Designing a minibinder for an archaeal nicotinamide-nucleotide adenylyltransferase

How does a small helical protein hold on to a surface where charged side chains, aromatic rings and exposed loop backbone lie side by side? Covering the greasy parts is favorable, but every polar group buried along the way gives up water and needs a new partner. That was the problem posed by this site on an archaeal nicotinamide-nucleotide adenylyltransferase, an enzyme of NAD biosynthesis.

The target sequence was: MVSAFIGRFQPFHLGHKHVVDNHEGELVLVIGSSEKSRTDDNPLTAEERKEIIRGCFPDIKIFEVSDRESDKEWKEEVLEKTEADKIISGNERVRKIFEDEVEVAEPNMHQPEIYSGTEVRRRVNSGGEWSYLVPECAKDKIKQLEETIKKSGTQYEFEPGWKKENAFHGTADK

The starting binder, 79 residues long, was: GLSEKAKKMFRMFIEQMKKGPRELMRAIDDSIMLMKKLGIGKEAIAQLKALQEQIPTRSIESIRKEAIAVVRKFIAENS

Computed backbone of the complex, before any changes:
Amino acid sequence: MVSAFIGRFQPFHLGHKHVVDNHEGELVLVIGSSEKSRTDDNPLTAEERKEIIRGCFPDIKIFEVSDRESDKEWKEEVLEKTEADKIISGNERVRKIFEDEVEVAEPNMHQPEIYSGTEVRRRVNSGGEWSYLVPECAKDKIKQLEETIKKSGTQYEFEPGWKKENAFHGTADK
Amino acid sequence: GLSEKAKKMFRMFIEQMKKGPRELMRAIDDSIMLMKKLGIGKEAIAQLKALQEQIPTRSIESIRKEAIAVVRKFIAENS
């Protein structure tokens, strides 16, 4: 059985590492929105995201998928590339796309209220402390990319965290 | 001392710390950032940073209690 963990990994963080560390069986990763980079929500290229992940898991298989208008074609590409029997995604919409063909599951995310790509990017953009949110094996590469993340991000004037867009929580695919 | 506006913001951070884990961690970070912006609270900043680093080894409730205490003391000392 092959499981595919789909996410954006912008960047890879401790929540993601927990899913990989505790998975039983063969796991491959799928980088979604692989064509997007240098934007607020997607600062890192697919290759940069892979370099970070491989710092922690040098031999893990990683596939890329671009966004597509057709959910059917996107699903077919994912399944064709990965040969997965099971899809793991924190995004309910993504799970619904696959549920008629393969097993779907939510990731076993460690403390998703604390560890998220959105929070790492928020901290980098605002000058906050982010290093405790990511694995030690990922810290040096993310540090090297810190200025890239800042240059790609929305300018943050100081506001309390609860006042910035409630943009994100509830989905962990990113 | 702290302006009335700044005191109000730190009190709001304390109220956020009483909520869920996400709000707690954001409020700790927000407290550090505001102290840095105001150029004060070097000891409180160090204490809050140490709490952030202890997340993997301490309960969230233990971190909450200490974070609130640090910010309350900071407000009192700078009022």

All structures and outcomes here came from computation, and none was measured in the laboratory. In the starting model, the binder's second helix made most of the contacts, flanked by the first and third. Each mutant was built on the best design so far, the incumbent, and compared with it.

1. The change K37I weakened predicted binding and was dropped. Lys37, on the binder's second helix, had only grazed the target's Phe158, yet with isoleucine there the complex could not be modelled reliably. So faint a contact did not explain the loss.

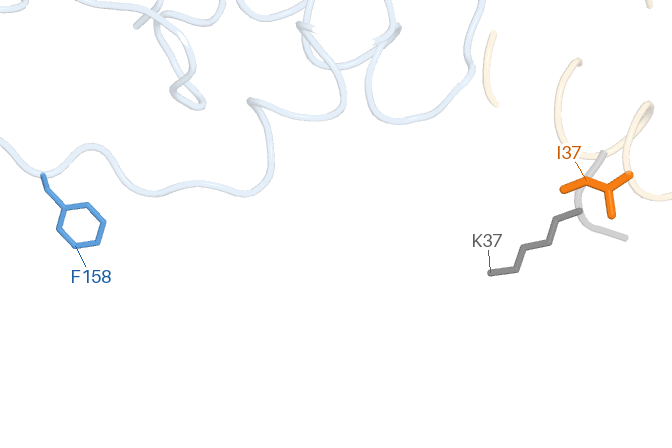
K37I beside target Phe158, with the old side chain in gray, the new one in orange and target residues in blue. The close-ups each come from a single predicted structure, whose polar contacts are dashed; a bond that most other predictions lack is treated as absent in the text.

2. With R26L, predicted binding was weaker, and the starting design stayed. Arg26, on the second helix, had formed a salt bridge with the target's Glu119, despite lying near the like charge of target Arg122. The leucine mutant gave no trustworthy pose, which suggested that the arginine's particular fit to Glu119 outweighed that repulsion.

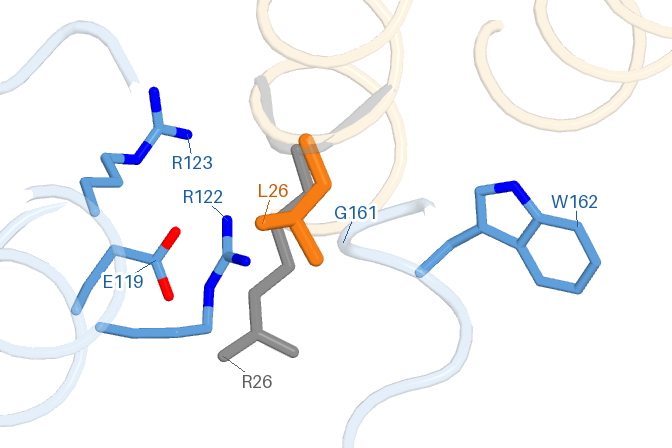
R26L with target Glu119, Arg122, Arg123, Gly161 and Trp162.

3. I55S was predicted to strengthen binding greatly, and this mutant became the incumbent. On the third helix, Ile55 had rested against the target's Tyr132, whereas serine hydrogen-bonded to target Tyr115. The binder's neighboring Pro56 gained contact with target Leu14 and a backbone hydrogen bond to target His110, while binder Gln16 lost its packing against target Trp162. The small polar side chain probably let this end of the helix settle closer.

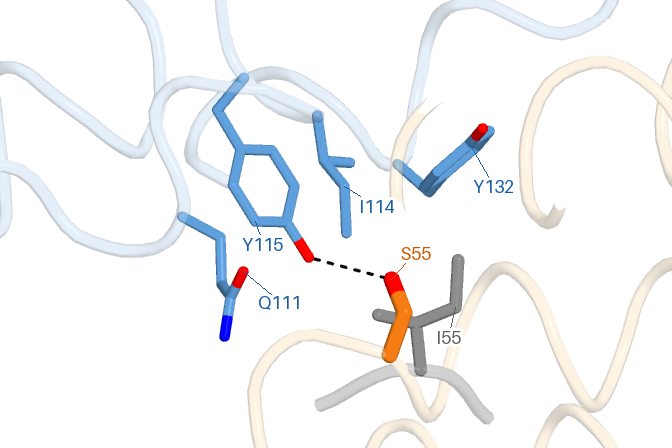
I55S with target Gln111, Ile114, Tyr115 and Tyr132.

4. Q16L left predicted binding about the same and was not kept. In the incumbent, Gln16 on the first helix merely brushed the target's Glu165, and leucine found no lasting partner. Apparently little was at stake in the exchange.

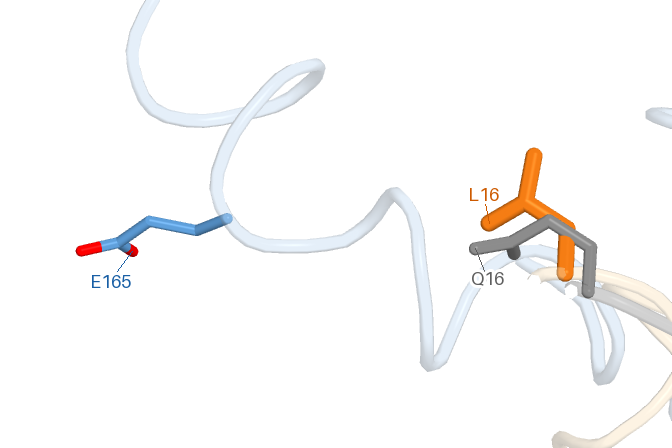
Q16L beside target Glu165.

5. Predicted binding was much weaker with R22D, so the incumbent stood. Arg22, on the second helix, had lain against the target's Glu113, and the aspartate mutant could not be placed with confidence. Losing a long, positive side chain beside that acid was the likely cost, perhaps compounded by the new negative charge.

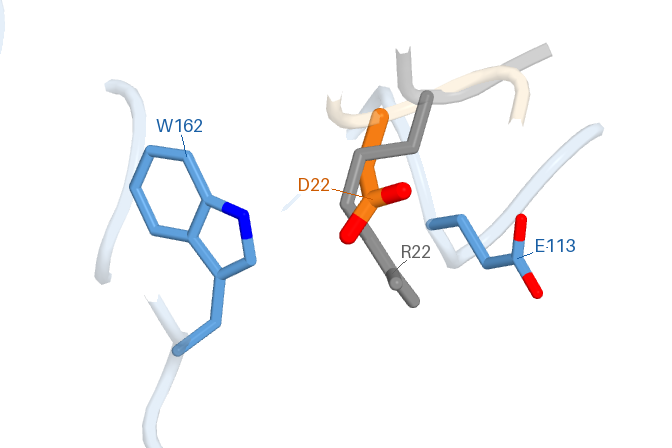
R22D with target Glu113 and Trp162.

6. M33R made predicted binding stronger and joined I55S in the incumbent. Met33, on the second helix, had leaned on the target's Gly128 and Phe158. Arginine preserved both contacts and added a hydrogen bond to the backbone of target Glu159. Its long stem seemed to do the methionine's job while its polar tip reached a further partner.

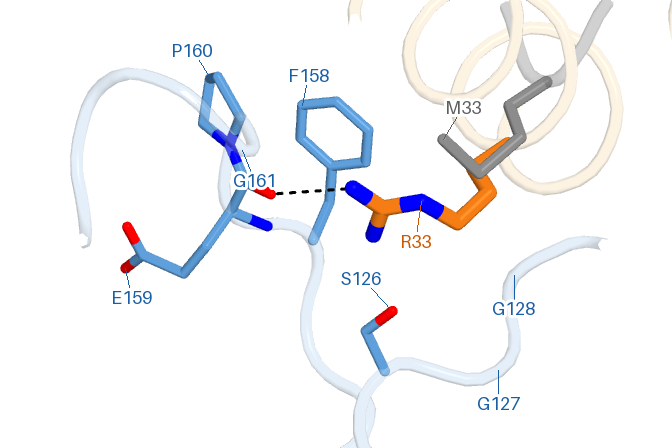
M33R with nearby target residues, including Gly128, Phe158 and Glu159.

7. The mutant E53V was predicted to bind more weakly and was set aside. Glutamate and valine alike only skimmed the target's Tyr132 from the third helix, and binder Met12 even gained a contact with target Pro160. The contacts offered no clear reason for the decline.

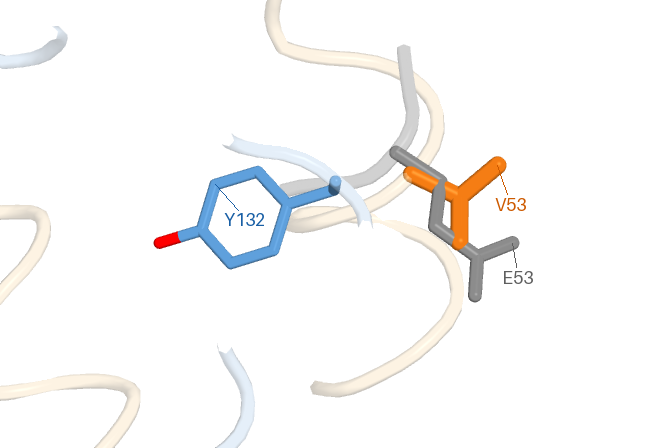
E53V beside target Tyr132.

8. R26N weakened predicted binding sharply and was discarded. The binder's Arg26 had stretched along the target's Glu119 and Arg122, forming a salt bridge with the former. Asparagine instead hydrogen-bonded to target Arg122 and Arg123. It removed a repulsion and found new partners, but these evidently could not replace the arginine's packing and ion pair.

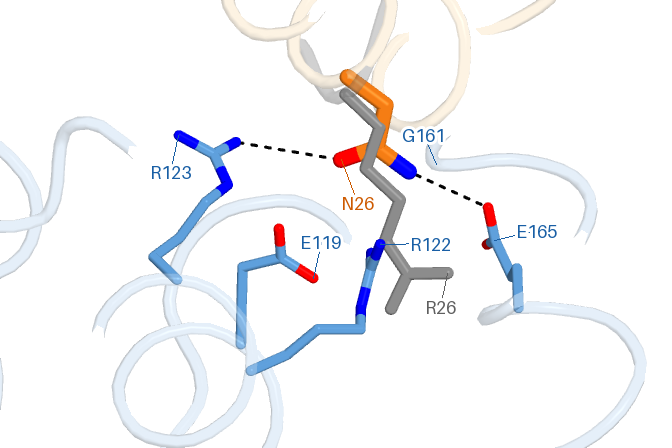
R26N with nearby target residues, including Glu119, Arg122 and Arg123.

9. For P21N, predicted binding was essentially unchanged, and proline stayed. Pro21, early in the second helix, had touched the target's Ile114. Asparagine retained that contact and hydrogen-bonded to target Gln111, while binder Ile60 also reached Ile114. The new bond may only have repaid the cost of taking polar groups out of water.

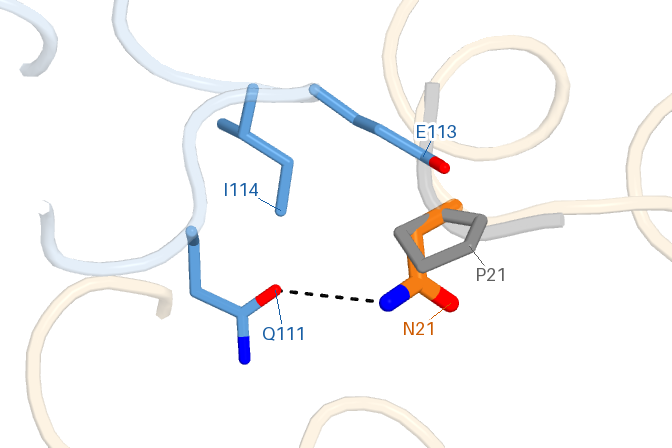
P21N with target Gln111, Glu113 and Ile114.

10. D30I was predicted to weaken binding severely and went no further. Asp30, on the second helix, had sat against the target's Pro160 and hydrogen-bonded to the backbone of target Gly161. Isoleucine held no stable contact, and the binder shifted: its Asp29 lost contact with target Gly128, and its Lys36 and Lys49 lost, respectively, a salt bridge and packing with target Glu129. The aspartate appeared to help keep the wider interface in register.

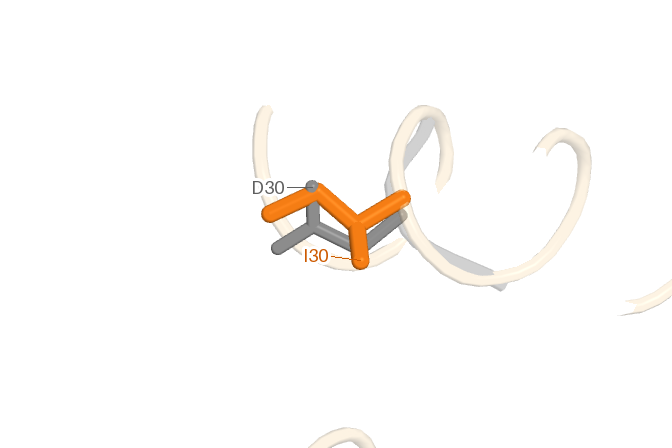
D30I, with the old binder laid onto the new pose and no target residue close enough to draw.

11. P56M made no appreciable difference to predicted binding and was not adopted. In this binder loop, methionine kept proline's contact with target Leu14 and its backbone hydrogen bond to target His110. It added packing against target His110 and Tyr115 and a backbone bond to the latter, and binder Pro21 and Met25 gained contacts too. However, binder Ser55 lost its own backbone bond to Tyr115, which may have offset the gains.

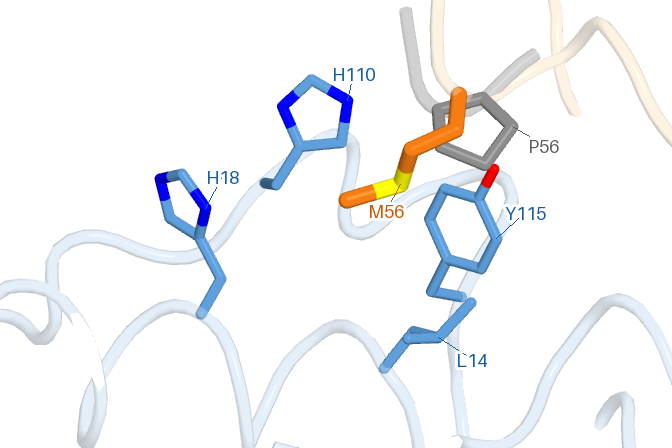
P56M with target Leu14, His18, His110 and Tyr115.

12. With D29Q, predicted binding was far weaker, and aspartate was retained. From the second helix, Asp29 had nestled against the target's Arg123 and Gly128, making a salt bridge to that arginine and a hydrogen bond to the backbone of target Glu129. Glutamine yielded no dependable model of the complex. Being neutral and longer, it presumably could not serve both polar partners.

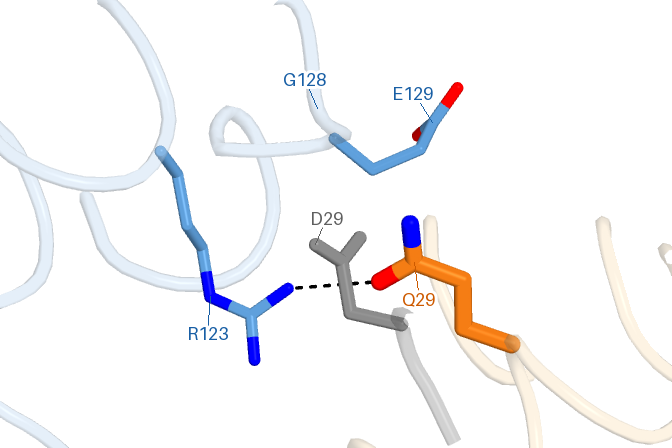
D29Q with target Arg123, Gly128 and Glu129.

13. D30E weakened predicted binding, leaving the incumbent in place. Glutamate kept the charge of the binder's Asp30 but lost its hydrogen bond to target Gly161, making only glancing contact with target Phe158, Glu159 and Pro160. Binder Arg33 gained contacts with target Ser126, while binder Lys49 lost its packing against target Glu129. One extra methylene seemed enough to spoil the fit to this loop.

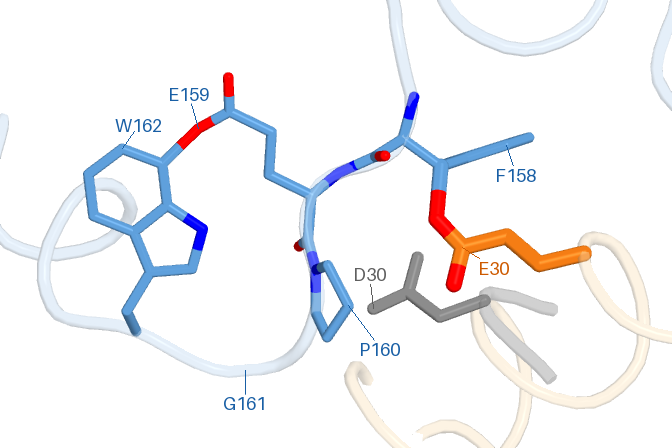
D30E with target Phe158, Glu159, Pro160, Gly161 and Trp162.

14. Predicted binding held level with R58K, which was not carried forward. Neither arginine nor lysine at this binder loop position made a persistent contact with the target, so the interface probably felt little of the swap.

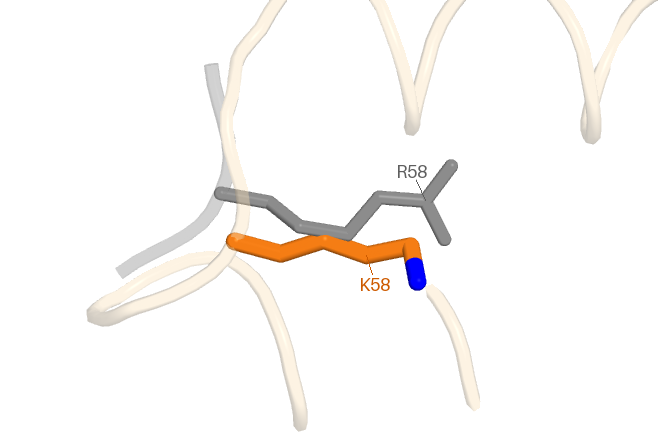
R58K, with no target residue close enough to draw.

15. R26K was predicted to weaken binding greatly, and the incumbent remained. Arginine had lain along the target's Glu119 and Arg122 and paired with the glutamate, but the lysine mutant had no convincing placement. Positive charge alone was therefore not enough, and the reach and shape of arginine's guanidinium group likely mattered.

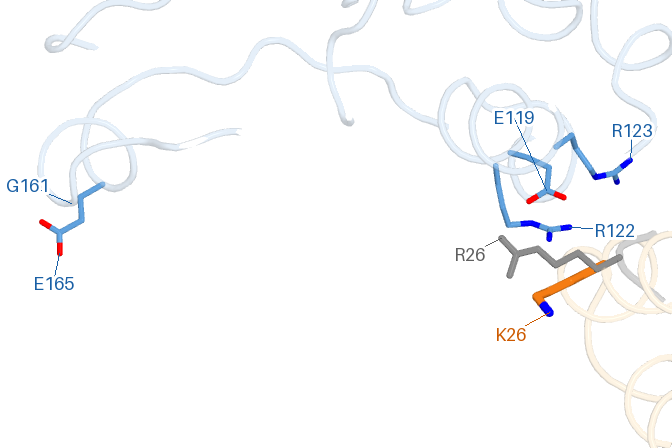
R26K with nearby target residues, including Glu119, Arg122 and Arg123.

16. R22W gave much weaker predicted binding and was rejected. Tryptophan kept arginine's contact with target Glu113 and also reached target Trp162 and Phe168, while binder Arg26 gained contacts with target Gly161. However, binder Asp29 lost its packing against target Gly128, and binder Ser55 lost its backbone bond to target Tyr115. Those losses, with the missing positive charge beside Glu113, may have outweighed the added aromatic contact.

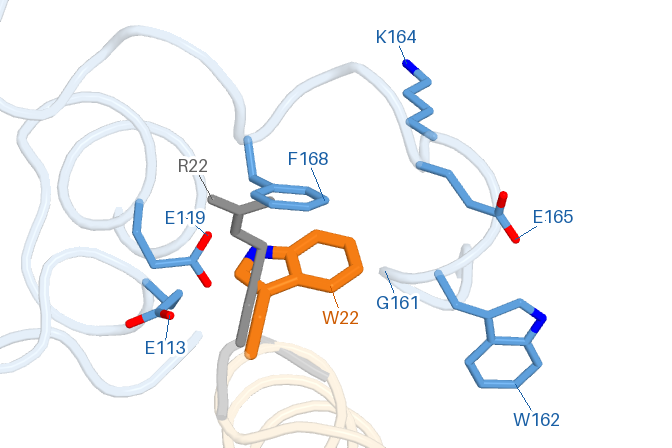
R22W with nearby target residues, including Glu113, Trp162 and Phe168.

The best design overall was I55S+M33R, whose predicted binding was much stronger than that of the start and whose interface was modelled with confidence.

Its sequence was: GLSEKAKKMFRMFIEQMKKGPRELMRAIDDSIRLMKKLGIGKEAIAQLKALQEQSPTRSIESIRKEAIAVVRKFIAENS

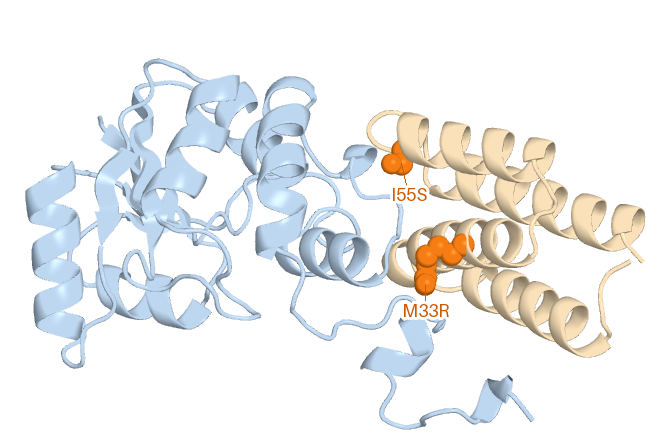
The whole final complex, with the target in pale blue, the binder in pale orange and the changed side chains, Arg33 and Ser55, as orange spheres.

What, then, did this target want? The predictions favored a second helix with precisely sized charged side chains: Arg22 beside target Glu113, Arg26 paired with target Glu119, Asp29 paired with target Arg123, and Asp30 bonded to the backbone of target Gly161. They also favored Arg33, which combined packing with a bond to the target's backbone, and a small, polar Ser55 facing target Tyr115. Around these, the binder's Met9, Phe13 and Leu34 covered target Phe158, and its Met25 lay against target Ile114 and Tyr132, though those hydrophobic positions were never varied.

The predictions argued against replacing the binder's arginines at 22 and 26 or its aspartates at 29 and 30, and even charge-preserving swaps cost predicted binding at 26 and 30. Branched hydrophobic residues at binder positions 37 and 53 were also disfavored, for unclear reasons, whereas 16, 21, 56 and 58 each tolerated the one change tried. Extra contacts alone were a poor guide, and the models preferred designs that found new partners while leaving the central polar network intact.